Target, a molluscan calponin-homology (CH) domain-containing protein: MTSTTIAMILPVMAEHRAKKSGLAADIDRKLEQRYDEVESGGTTNSIMVWINAVVGKDHEEIPSHFFKELHRSLRDGIMLCKLINKLLDAQGKPPVKFSKKCASPFVAMGNIEAFCNGCTAYGLKKESQFQSTDLWEGRKGAFLNVVNCIHSLGFLANEKGYAVTYTGKEEKFLDTE

Starting minibinder: NPLSEEELDRYVEQLETYAKGLEEMKNEPDDDDDEDEKYAVKIALKGYNRLQKKFLKFLKENQ

A model of the two together, with the target as the first chain:
């Protein structure tokens, strides 16, 4: 880790924080509304059911598809790493390494990045993936990226003939922005 | 290219999340014999460093 790079960006980060405006709040509100639409539309239930069916024997099941419980269940990256390792194994590919203990937020972000690396190895395009901070943060707007990633992963697994079928509905948006 | 407020906000928020997580890890006991934890930390540090470099490049291009 280079201390020169961090020293160069820290003042900019501090200035941005001091000047943060209503634009960031407006963006968050819009994304949160979109997340609520995706949740009420059934997508979070579909990913919960699929994840539980794939790894529920190896991990405590997700108890509900609502944001609080879904986010808490996935947040440390452990369940997701187990999920992608089941998919990778079915394709004859090596598993990703991750920490099953997850003692800290930084370890969790490492697990989450390992999951994303596994998604890449499985053939999921980068544009369908998310940043590890999107999952670690407790914001619906950021978490929407996680839900969309798992949704896309489920369809990819179906295309590859994985034994547990993802039953999420493909949505067509006539006014996507 | 004009500075995008949305991109700037996203970079700063992500970097602050990493920085907070790193500080919390340094203030907690670790298990020196946990190789899987060490690997996860290594991966997170690479991600943090990569993001710092991307942000610096973004700043230089959007002065």
């Amino acid at each position: 880790m280079t201390s020169t790079t961090i020293a160069m960006i820290l003042p900019v980060m501090a200035e941005h924080r001091a000047k943060k405006s209503g634009l960031a709040a407006d963006i968050d509100r819009k994304l949160e509304q979109r997340y609520d639409e995706v949740e009420s539309g059934g997508t979070t239930n579909s990913i919960m059911v699929w994840i539980n069916a794939v790894v529920g024997k190896d991990h405590e099941e997700i108890p509900s598809h609502f944001f609080k419980e879904l986010h808490r269940s996935l947040r440390d990256g452990i369940m997701l790493c187990k999920l992608i390792n089941k998919l990778l194994d079915a394709q004859g590919k090596p598993p990703v390494k991750f920490s099953k203990k997850c003692a800290s937020p930084f370890v969790a972000m490492g697990n989450i990045e390992a999951f994303c690396n596994g998604c890449t190895a499985y053939g999921l395009k980068k544009e369908s993936q998310f940043q590890s901070t999107d999952l670690w943060e407790g914001r619906k707007g950021a978490f929407l990226n996680v839900v969309n990633c798992i949704h896309s992963l489920g369809f990819l697994a179906n295309e590859k003939g994985y034994a547990v079928t993802y039953t999420g509905k493909e949505e067509k948006f006539l006014d996507t922005e | 290219n004009p500075l995008s407020e949305e991109e700037l906000d996203r970079y700063v928020e992500q970097l602050e999340t990493y920085a907070k997580g790193l500080e919390e890890m340094k203030n907690e006991p670790d298990d020196d014999d946990d190789e899987d934890e060490k690997y996860a930390v290594k991966i997170a540090l690479k991600g943090y460093n990569r993001l710092q470099k991307k942000f610096l490049k973004f700043l230089k291009e959007n002065q």

Every structure and outcome here is computed, so each verdict rests on prediction rather than experiment.

## Variant 1

The starting design, our first incumbent, receives Y18V/E24L/K60Y. In the binder's first helix, Tyr18 lies against target Phe106, Met109 and Thr133 and hydrogen-bonds to Ser132, while Glu24 meets target Pro105. Lys60, in the second helix, has no stable partner.

Predicted binding is sharply reduced, and the binder cannot be placed reliably. Valine has neither tyrosine's reach nor its hydroxyl, a plausible cause, though the other substitutions may contribute.

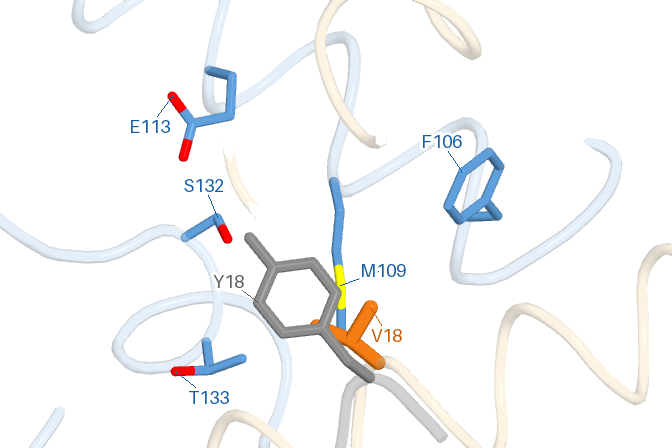
Y18V beside target Phe106, Met109 and Ser132, with the old side chain in gray, the new one in orange and target residues in blue. In every panel, a dashed line is a polar contact in that particular model; only those that persist from model to model count as bonds in the text.

## Variant 2

R10Y/T17R/Y18E alters the first helix. Binder Arg10 forms a salt bridge with target Asp134, Thr17 touches target Thr133 and hydrogen-bonds to Glu137, and Tyr18 covers target Phe106 and Met109.

Predicted binding falls steeply, with no dependable docking geometry. Putting a carboxylate against a nonpolar patch is probably costly, and arginine may be too long for the threonine's space.

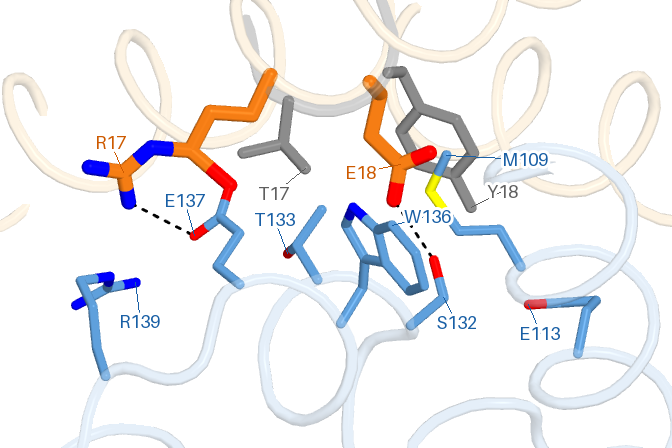
T17R and Y18E near target Met109, Thr133 and Glu137.

## Variant 3

Y18W/I43L/A44G/F55M pairs a larger ring at Tyr18 with changes in the second helix, where Ile43 contacts target Gly110 and Glu113, Ala44 meets target Phe106, and Phe55 meets target Ile9.

The result is a large reduction in predicted binding. Trp18 keeps target Phe106 and Met109 but trades Ser132 and Thr133 for Glu113. Leu43 shifts to target Glu113 and Ala114, and Met55 retains Ile9. Gly44 only grazes the target, and binder Ala40 loses target Val107 and Gly110. The second helix seems less well seated, perhaps because glycine removes a methyl group and favors helix less.

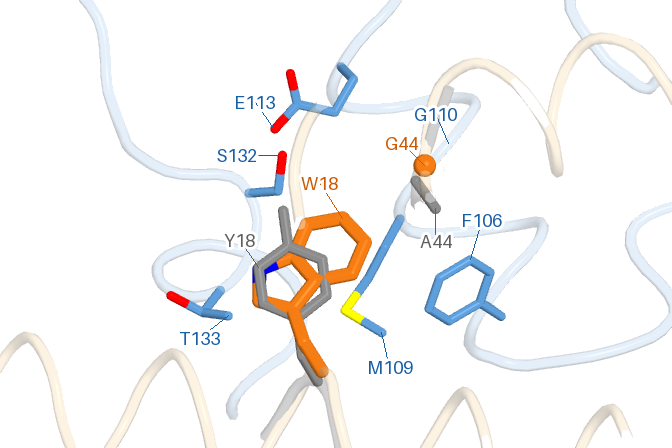
Y18W and A44G with target Phe106, Met109 and Gly110.

## Variant 4

Next comes L8G/L15V/Y18R/K53R. Binder Leu8 rests on target His16, Leu15 on target Ile9 and Met13, and Tyr18 on the Phe106 patch. Lys53 just brushes target Thr5.

Predicted binding is greatly reduced, and the binder's position becomes uncertain. Shrinking both leucines while charging position 18 presumably strips nonpolar contact along the first helix.

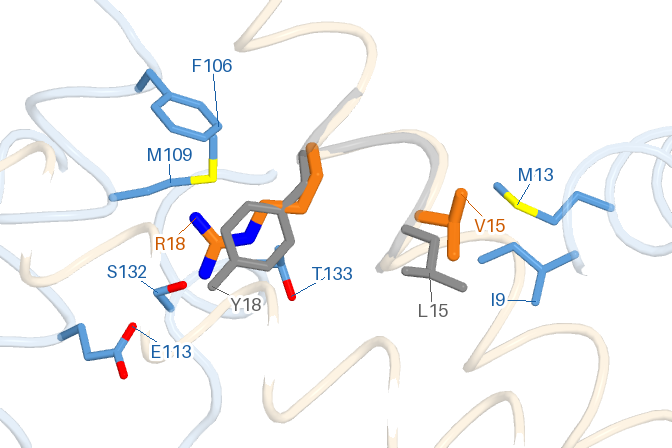
Y18R and L15V, overlaid on the earlier design's pose, near target Ile9, Met13 and Phe106.

## Variant 5

L8S/E13Q/Q14H/T17H keeps to the first helix. Binder Leu8 touches target His16, and Glu13 pairs with target Arg139 while sitting near the like-charged Glu137. Gln14 contacts target Gln131 and Thr133, and Thr17 hydrogen-bonds to target Glu137.

Predicted binding drops heavily, leaving no trustworthy model of the complex. The histidines may fit poorly around target Thr133, or the leucine may be missed.

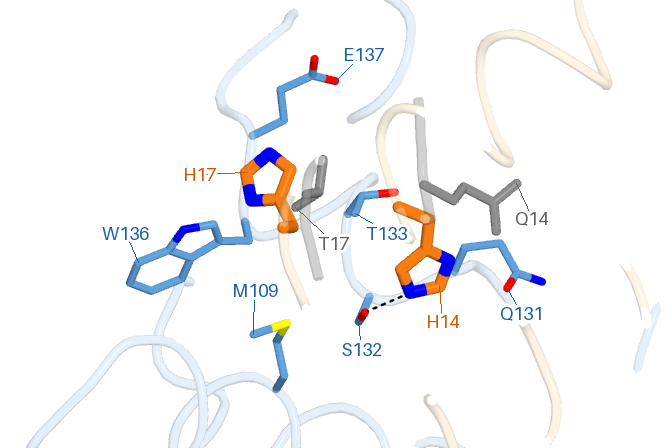
T17H and Q14H beside target Gln131, Thr133 and Glu137.

## Variant 6

In Y18V/E24I/I43F, the replaced residues are Tyr18 on target Phe106 and Met109, Glu24 on target Pro105, and Ile43 on target Gly110 and Glu113.

Predicted binding is much reduced, and no placement is convincing. Y18V has now accompanied large losses with different partners, which strengthens the suspicion that valine is too small here.

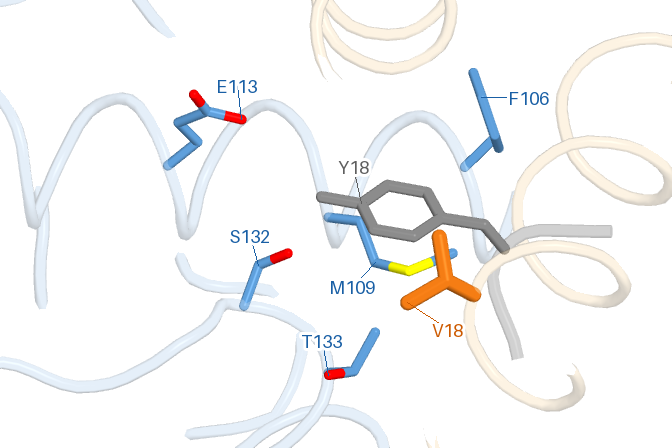
Y18V, superimposed on the earlier design's pose, with target Phe106, Met109 and Thr133.

## Variant 7

E13Q/D34E/L56N neutralizes binder Glu13, which lies by target Glu137 and Arg139. Loop residue Asp34 skims target Lys101, and Leu56, in the second helix, sits against target Met8 and Ile9.

Predicted binding is reduced, though less drastically than in earlier variants. Gln13 hydrogen-bonds to target Arg139, and Glu34 finds no lasting partner. Asn56 makes only glancing contacts, and binder Leu15 loses target Ile9. A short polar amide is likely a poor replacement for leucine on this greasy surface.

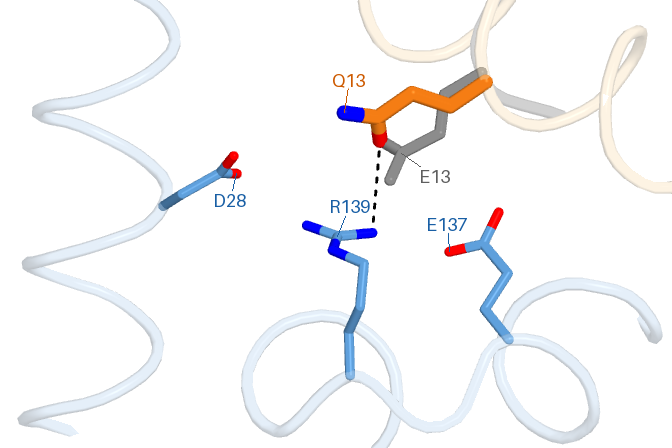
E13Q with target Glu137 and Arg139.

## Variant 8

E13P/E37A/F55A replaces Glu13, the partner of target Arg139, along with second-helix residues Glu37, on target Val107, and Phe55, on target Ile9.

A large fall in predicted binding follows. Pro13 touches target Arg17 instead, Ala37 hardly reaches the target, and Ala55 contacts target Ile9 and Met13. Binder Asp9 and Val12 lose target His16, and Glu6 loses target Ile27. Proline cannot donate a backbone hydrogen bond, so it may distort the first helix.

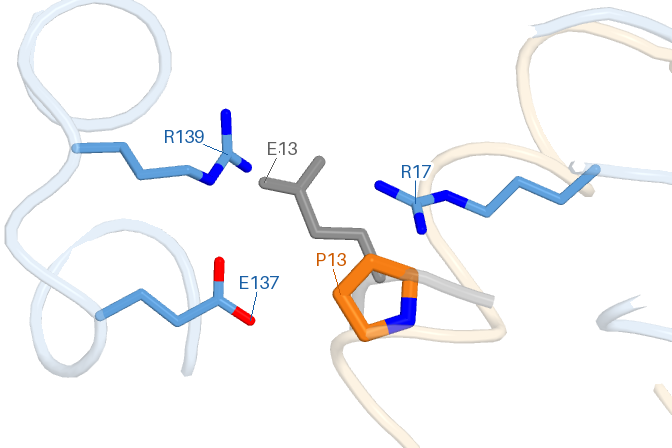
E13P near target Arg17, Glu137 and Arg139.

## Variant 9

E13Q/G47A/R50L/F55E again neutralizes Glu13 beside target Arg139. In the second helix, Gly47 grazes target Glu113, Arg50 forms a salt bridge with that glutamate, and Phe55 covers target Ile9.

Predicted binding is severely reduced, with no well-defined complex. E13Q was compatible with docking in variant 7, so suspicion falls more on the forfeited Arg50 ion pair and the charge introduced against target Ile9.

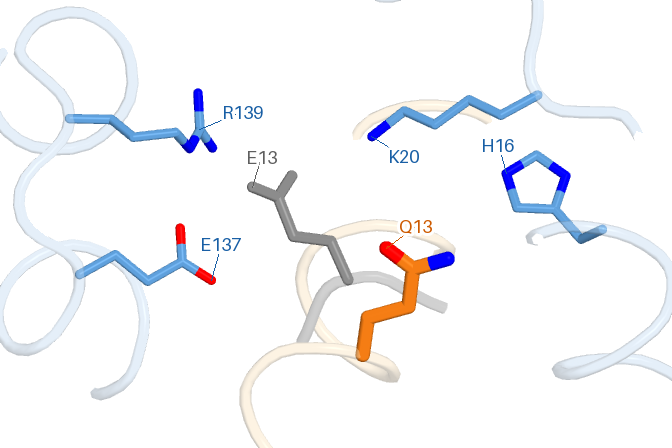
E13Q, laid over the earlier design's pose, with target Glu137 and Arg139.

## Variant 10

The substitutions are D9E/D31Q/Y48I/K60V. Binder Asp9 hydrogen-bonds to target His16 and pairs with Lys20, while Tyr48 touches target Met1. Neither Asp31, in the loop, nor Lys60 has a steady partner.

Predicted binding declines sharply, and the docking is unreliable. The original contacts offer no clear explanation, although isoleucine may fill the space of Tyr48 poorly.

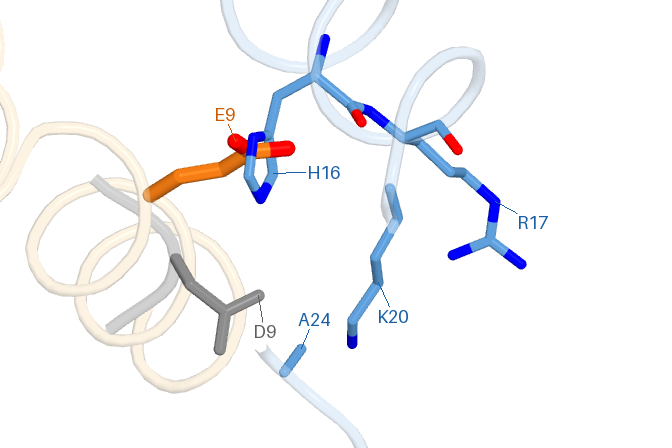
D9E, mapped onto the earlier design's pose, beside target His16 and Lys20.

## Variant 11

D9E/E16W/L59F enlarges Asp9, by target His16 and Lys20; Glu16, which forms a salt bridge with target Arg17; and Leu59, which touches target Val12.

Here predicted binding is strongly reduced. Glu9 keeps the bridge to target Lys20 but loses the hydrogen bond to His16. Trp16 lies on target Met13 and Arg17 without an ion pair. Phe59 keeps target Val12, while binder Leu56 loses target Ile9. The added bulk apparently fails to repay the lost interactions.

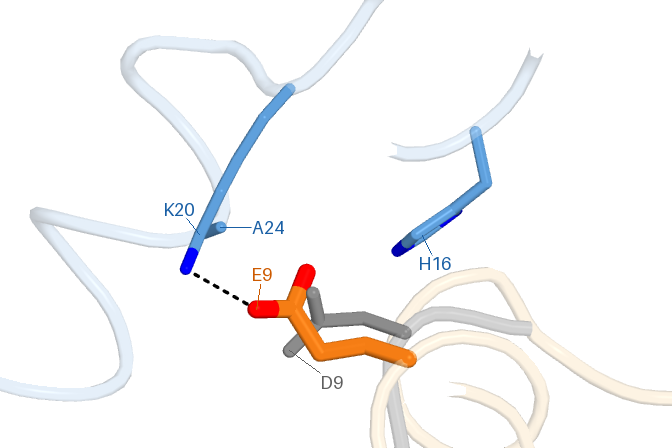
D9E with target His16, Lys20 and Ala24.

## Variant 12

R10G/Y18F/D36T/I43M removes the side chain of Arg10, paired with target Asp134, and the hydroxyl of Tyr18, bonded to target Ser132. In the second helix, Asp36 touches target Ser99, and Ile43 meets target Gly110 and Glu113.

Predicted binding is reduced by a wide margin. Thr36 and Met43 keep their predecessors' partners, but Gly10 has none. Phe18 holds target Met109 and Thr133 while losing Ser132 and Phe106. A displaced ring and a helix loosened by glycine are both reasonable explanations.

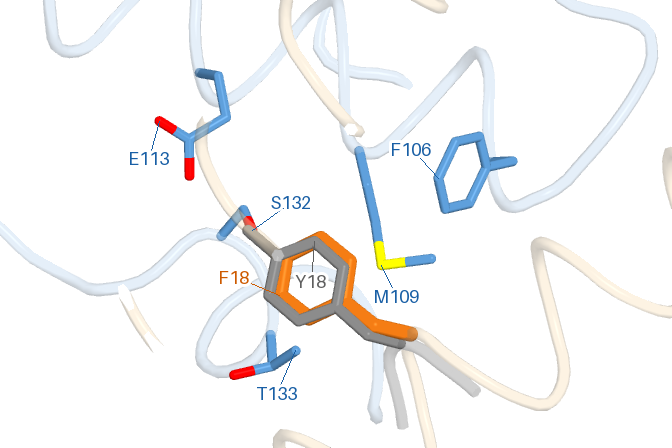
Y18F near target Phe106, Met109, Ser132 and Thr133.

## Variant 13

With E6L/E13R/Q14R/D36N, the residues replaced are Glu6 on target Ile27, Glu13 by target Glu137 and Arg139, Gln14 on target Gln131 and Thr133, and Asp36 on target Ser99.

Predicted binding is improved, and this variant becomes the incumbent. Leu6 spreads over target Leu23, Ala24 and Ile27, a nonpolar surface that should suit it better than glutamate. Arg14 takes over the salt bridge to target Asp134 from binder Arg10, and Asn36 adds target Phe98. Arg13 ends the repulsion with target Glu137 but lies against the like-charged Arg139, and binder Thr17 loses its hydrogen bond to that glutamate. Better burial and charge matching probably outweigh these costs, though no substitution can be credited alone.

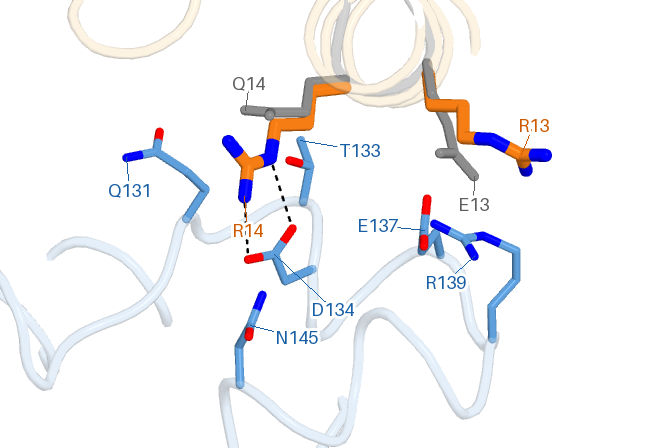
Q14R and E13R with target Asp134, Glu137 and Arg139.

## Variant 14

R14N/G47K/Q52M/F55Y is built on the new incumbent, whose Arg14 pairs with target Asp134. Binder Gly47 skims target Glu113, Gln52 contacts target Ile6 and Ile9, and Phe55 rests on that same Ile9.

Predicted binding is greatly reduced. Asn14 hydrogen-bonds to target Gln131 and the Thr133 backbone, and binder Arg10 reclaims target Asp134. Lys47 touches target Glu113, and Met52 trades target Ile6 for Met1. Tyr55 hydrogen-bonds to target His16, while binder Asp9 loses that bond and Leu6 loses target Leu23. With so many exchanges, the contacts do not explain the size of the drop.

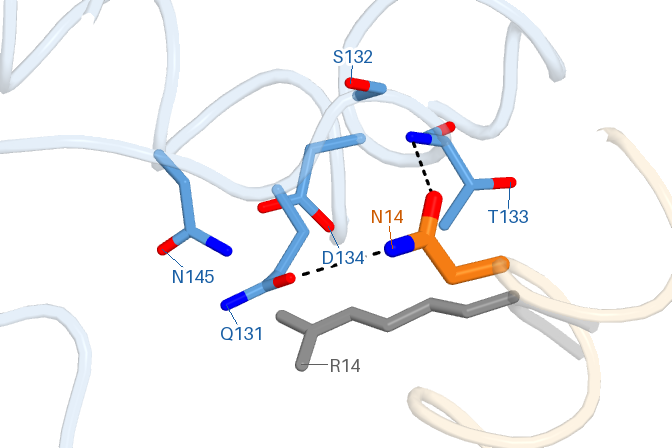
R14N beside target Gln131, Thr133 and Asp134.

## Variant 15

L22V/I43F/A44V/L45A changes binder Leu22, Ala44 and Leu45, which all contact target Phe106, with Ala44 also meeting Met109. Ile43 lies on target Gly110 and Glu113.

Predicted binding suffers a large reduction. Val22 and Val44 keep their partners, but Ala45 scarcely reaches target Phe106 and Phe43 retains only Glu113. Binder Tyr39 and Ala40 lose target Lys97 and Val107, respectively, and Arg14 cedes its salt bridge to Arg10. Extra bulk at 43 and 44 may lift the helix while the smaller residues loosen its hold on target Phe106.

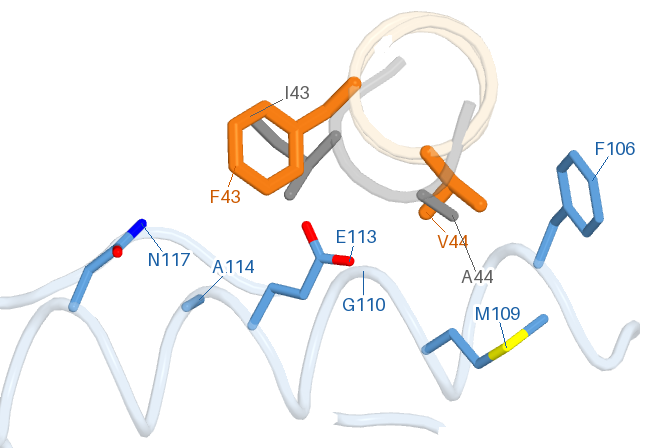
A44V and I43F with target Phe106, Met109, Gly110 and Glu113.

## Variant 16

D9Y/I43L/N49E replaces Asp9, which hydrogen-bonds to target His16 and touches Ala24; Ile43, on target Gly110 and Glu113; and Asn49, which brushes target Thr2.

Predicted binding is improved, making this the incumbent. Tyr9 lies along target Lys20 and Ala24, Leu43 contacts target Glu113 and Ala114, and Glu49 hydrogen-bonds to target Thr2. Binder Arg13 gains a salt bridge to target Glu137, and Thr17 recovers its hydrogen bond there. Tyrosine's broad face may suit the lysine's aliphatic stem and the alanine, but the credit cannot be divided. The hydrogen bonds from binder position 9 to target His16 and from Tyr18 to target Ser132 both disappear, so neither seems essential.

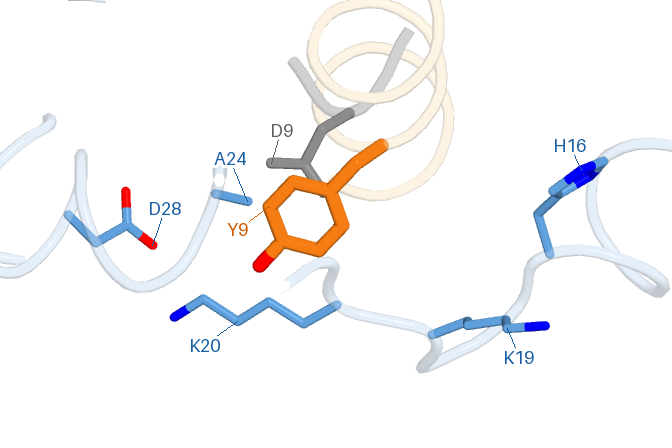
D9Y near target His16, Lys20 and Ala24.

## Variant 17

L8I/L22K/D31S/A44I alters binder Leu8 on target His16, Leu22 on target Phe106, and Ala44 on target Phe106 and Met109. Loop residue Asp31 has no consistent contact.

Predicted binding is sharply reduced, and the binder has no credible placement. Lysine probably brings unwelcome charge to the aromatic patch, while isoleucine may overfill the alanine's space.

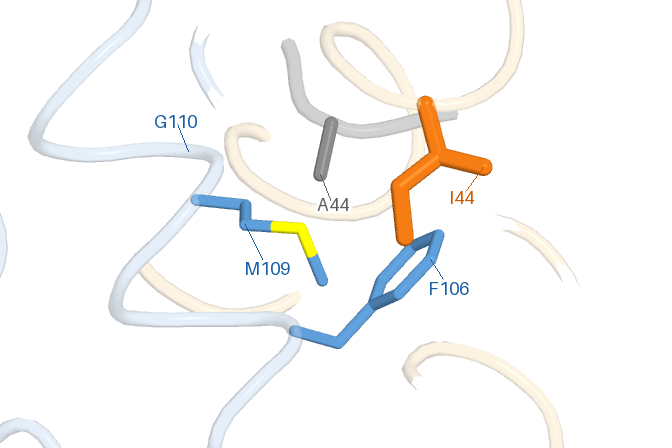
A44I, set onto the earlier design's pose, with target Phe106, Met109 and Gly110.

## What the predictions favor

The best design is variant 16, which carries E6L/D9Y/E13R/Q14R/D36N/I43L/N49E relative to the start and has a confidently predicted interface: NPLSELELYRYVRRLETYAKGLEEMKNEPDDDDDENEKYAVKLALKGYERLQKKFLKFLKENQ

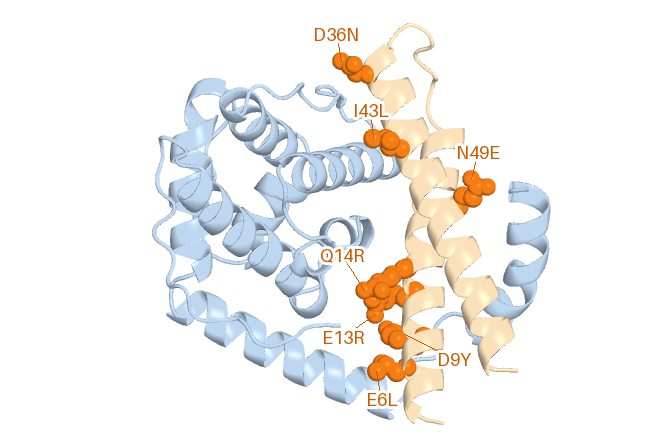
The whole final complex, with the target in pale blue, the binder in pale orange and side chains that differ from the start as orange spheres.

Substitutions always came in groups, so these preferences are inferences. The predictions favor a nonpolar cradle for target Phe106 and Met109, built from binder Tyr18, Leu22, Met25, Val41, Ala44, Leu45 and Tyr48. Every variant replacing Tyr18 or Ala44 fares much worse, which argues for keeping that ring and that small methyl group. Leucine at 43 appears in both a gain and a loss, so it looks tolerated rather than decisive.

Target Met8, Ile9, Val12 and Met13 form another nonpolar patch, best served by binder Val12, Leu15, Phe55, Leu56 and Leu59. Near target Ala24, the predictions favor leucine at 6 and tyrosine at 9 over the original acids.

Around these patches, they favor matched charges: binder Arg13 with target Glu137, Arg14 with target Asp134, Glu16 with target Arg17, and Arg50 with target Glu113. Binder Thr17 and Glu49 add hydrogen bonds to target Glu137 and Thr2. They disfavor introducing glycine or proline into the helices, putting charged or small polar residues on the nonpolar patches, and crowding positions 43 and 44.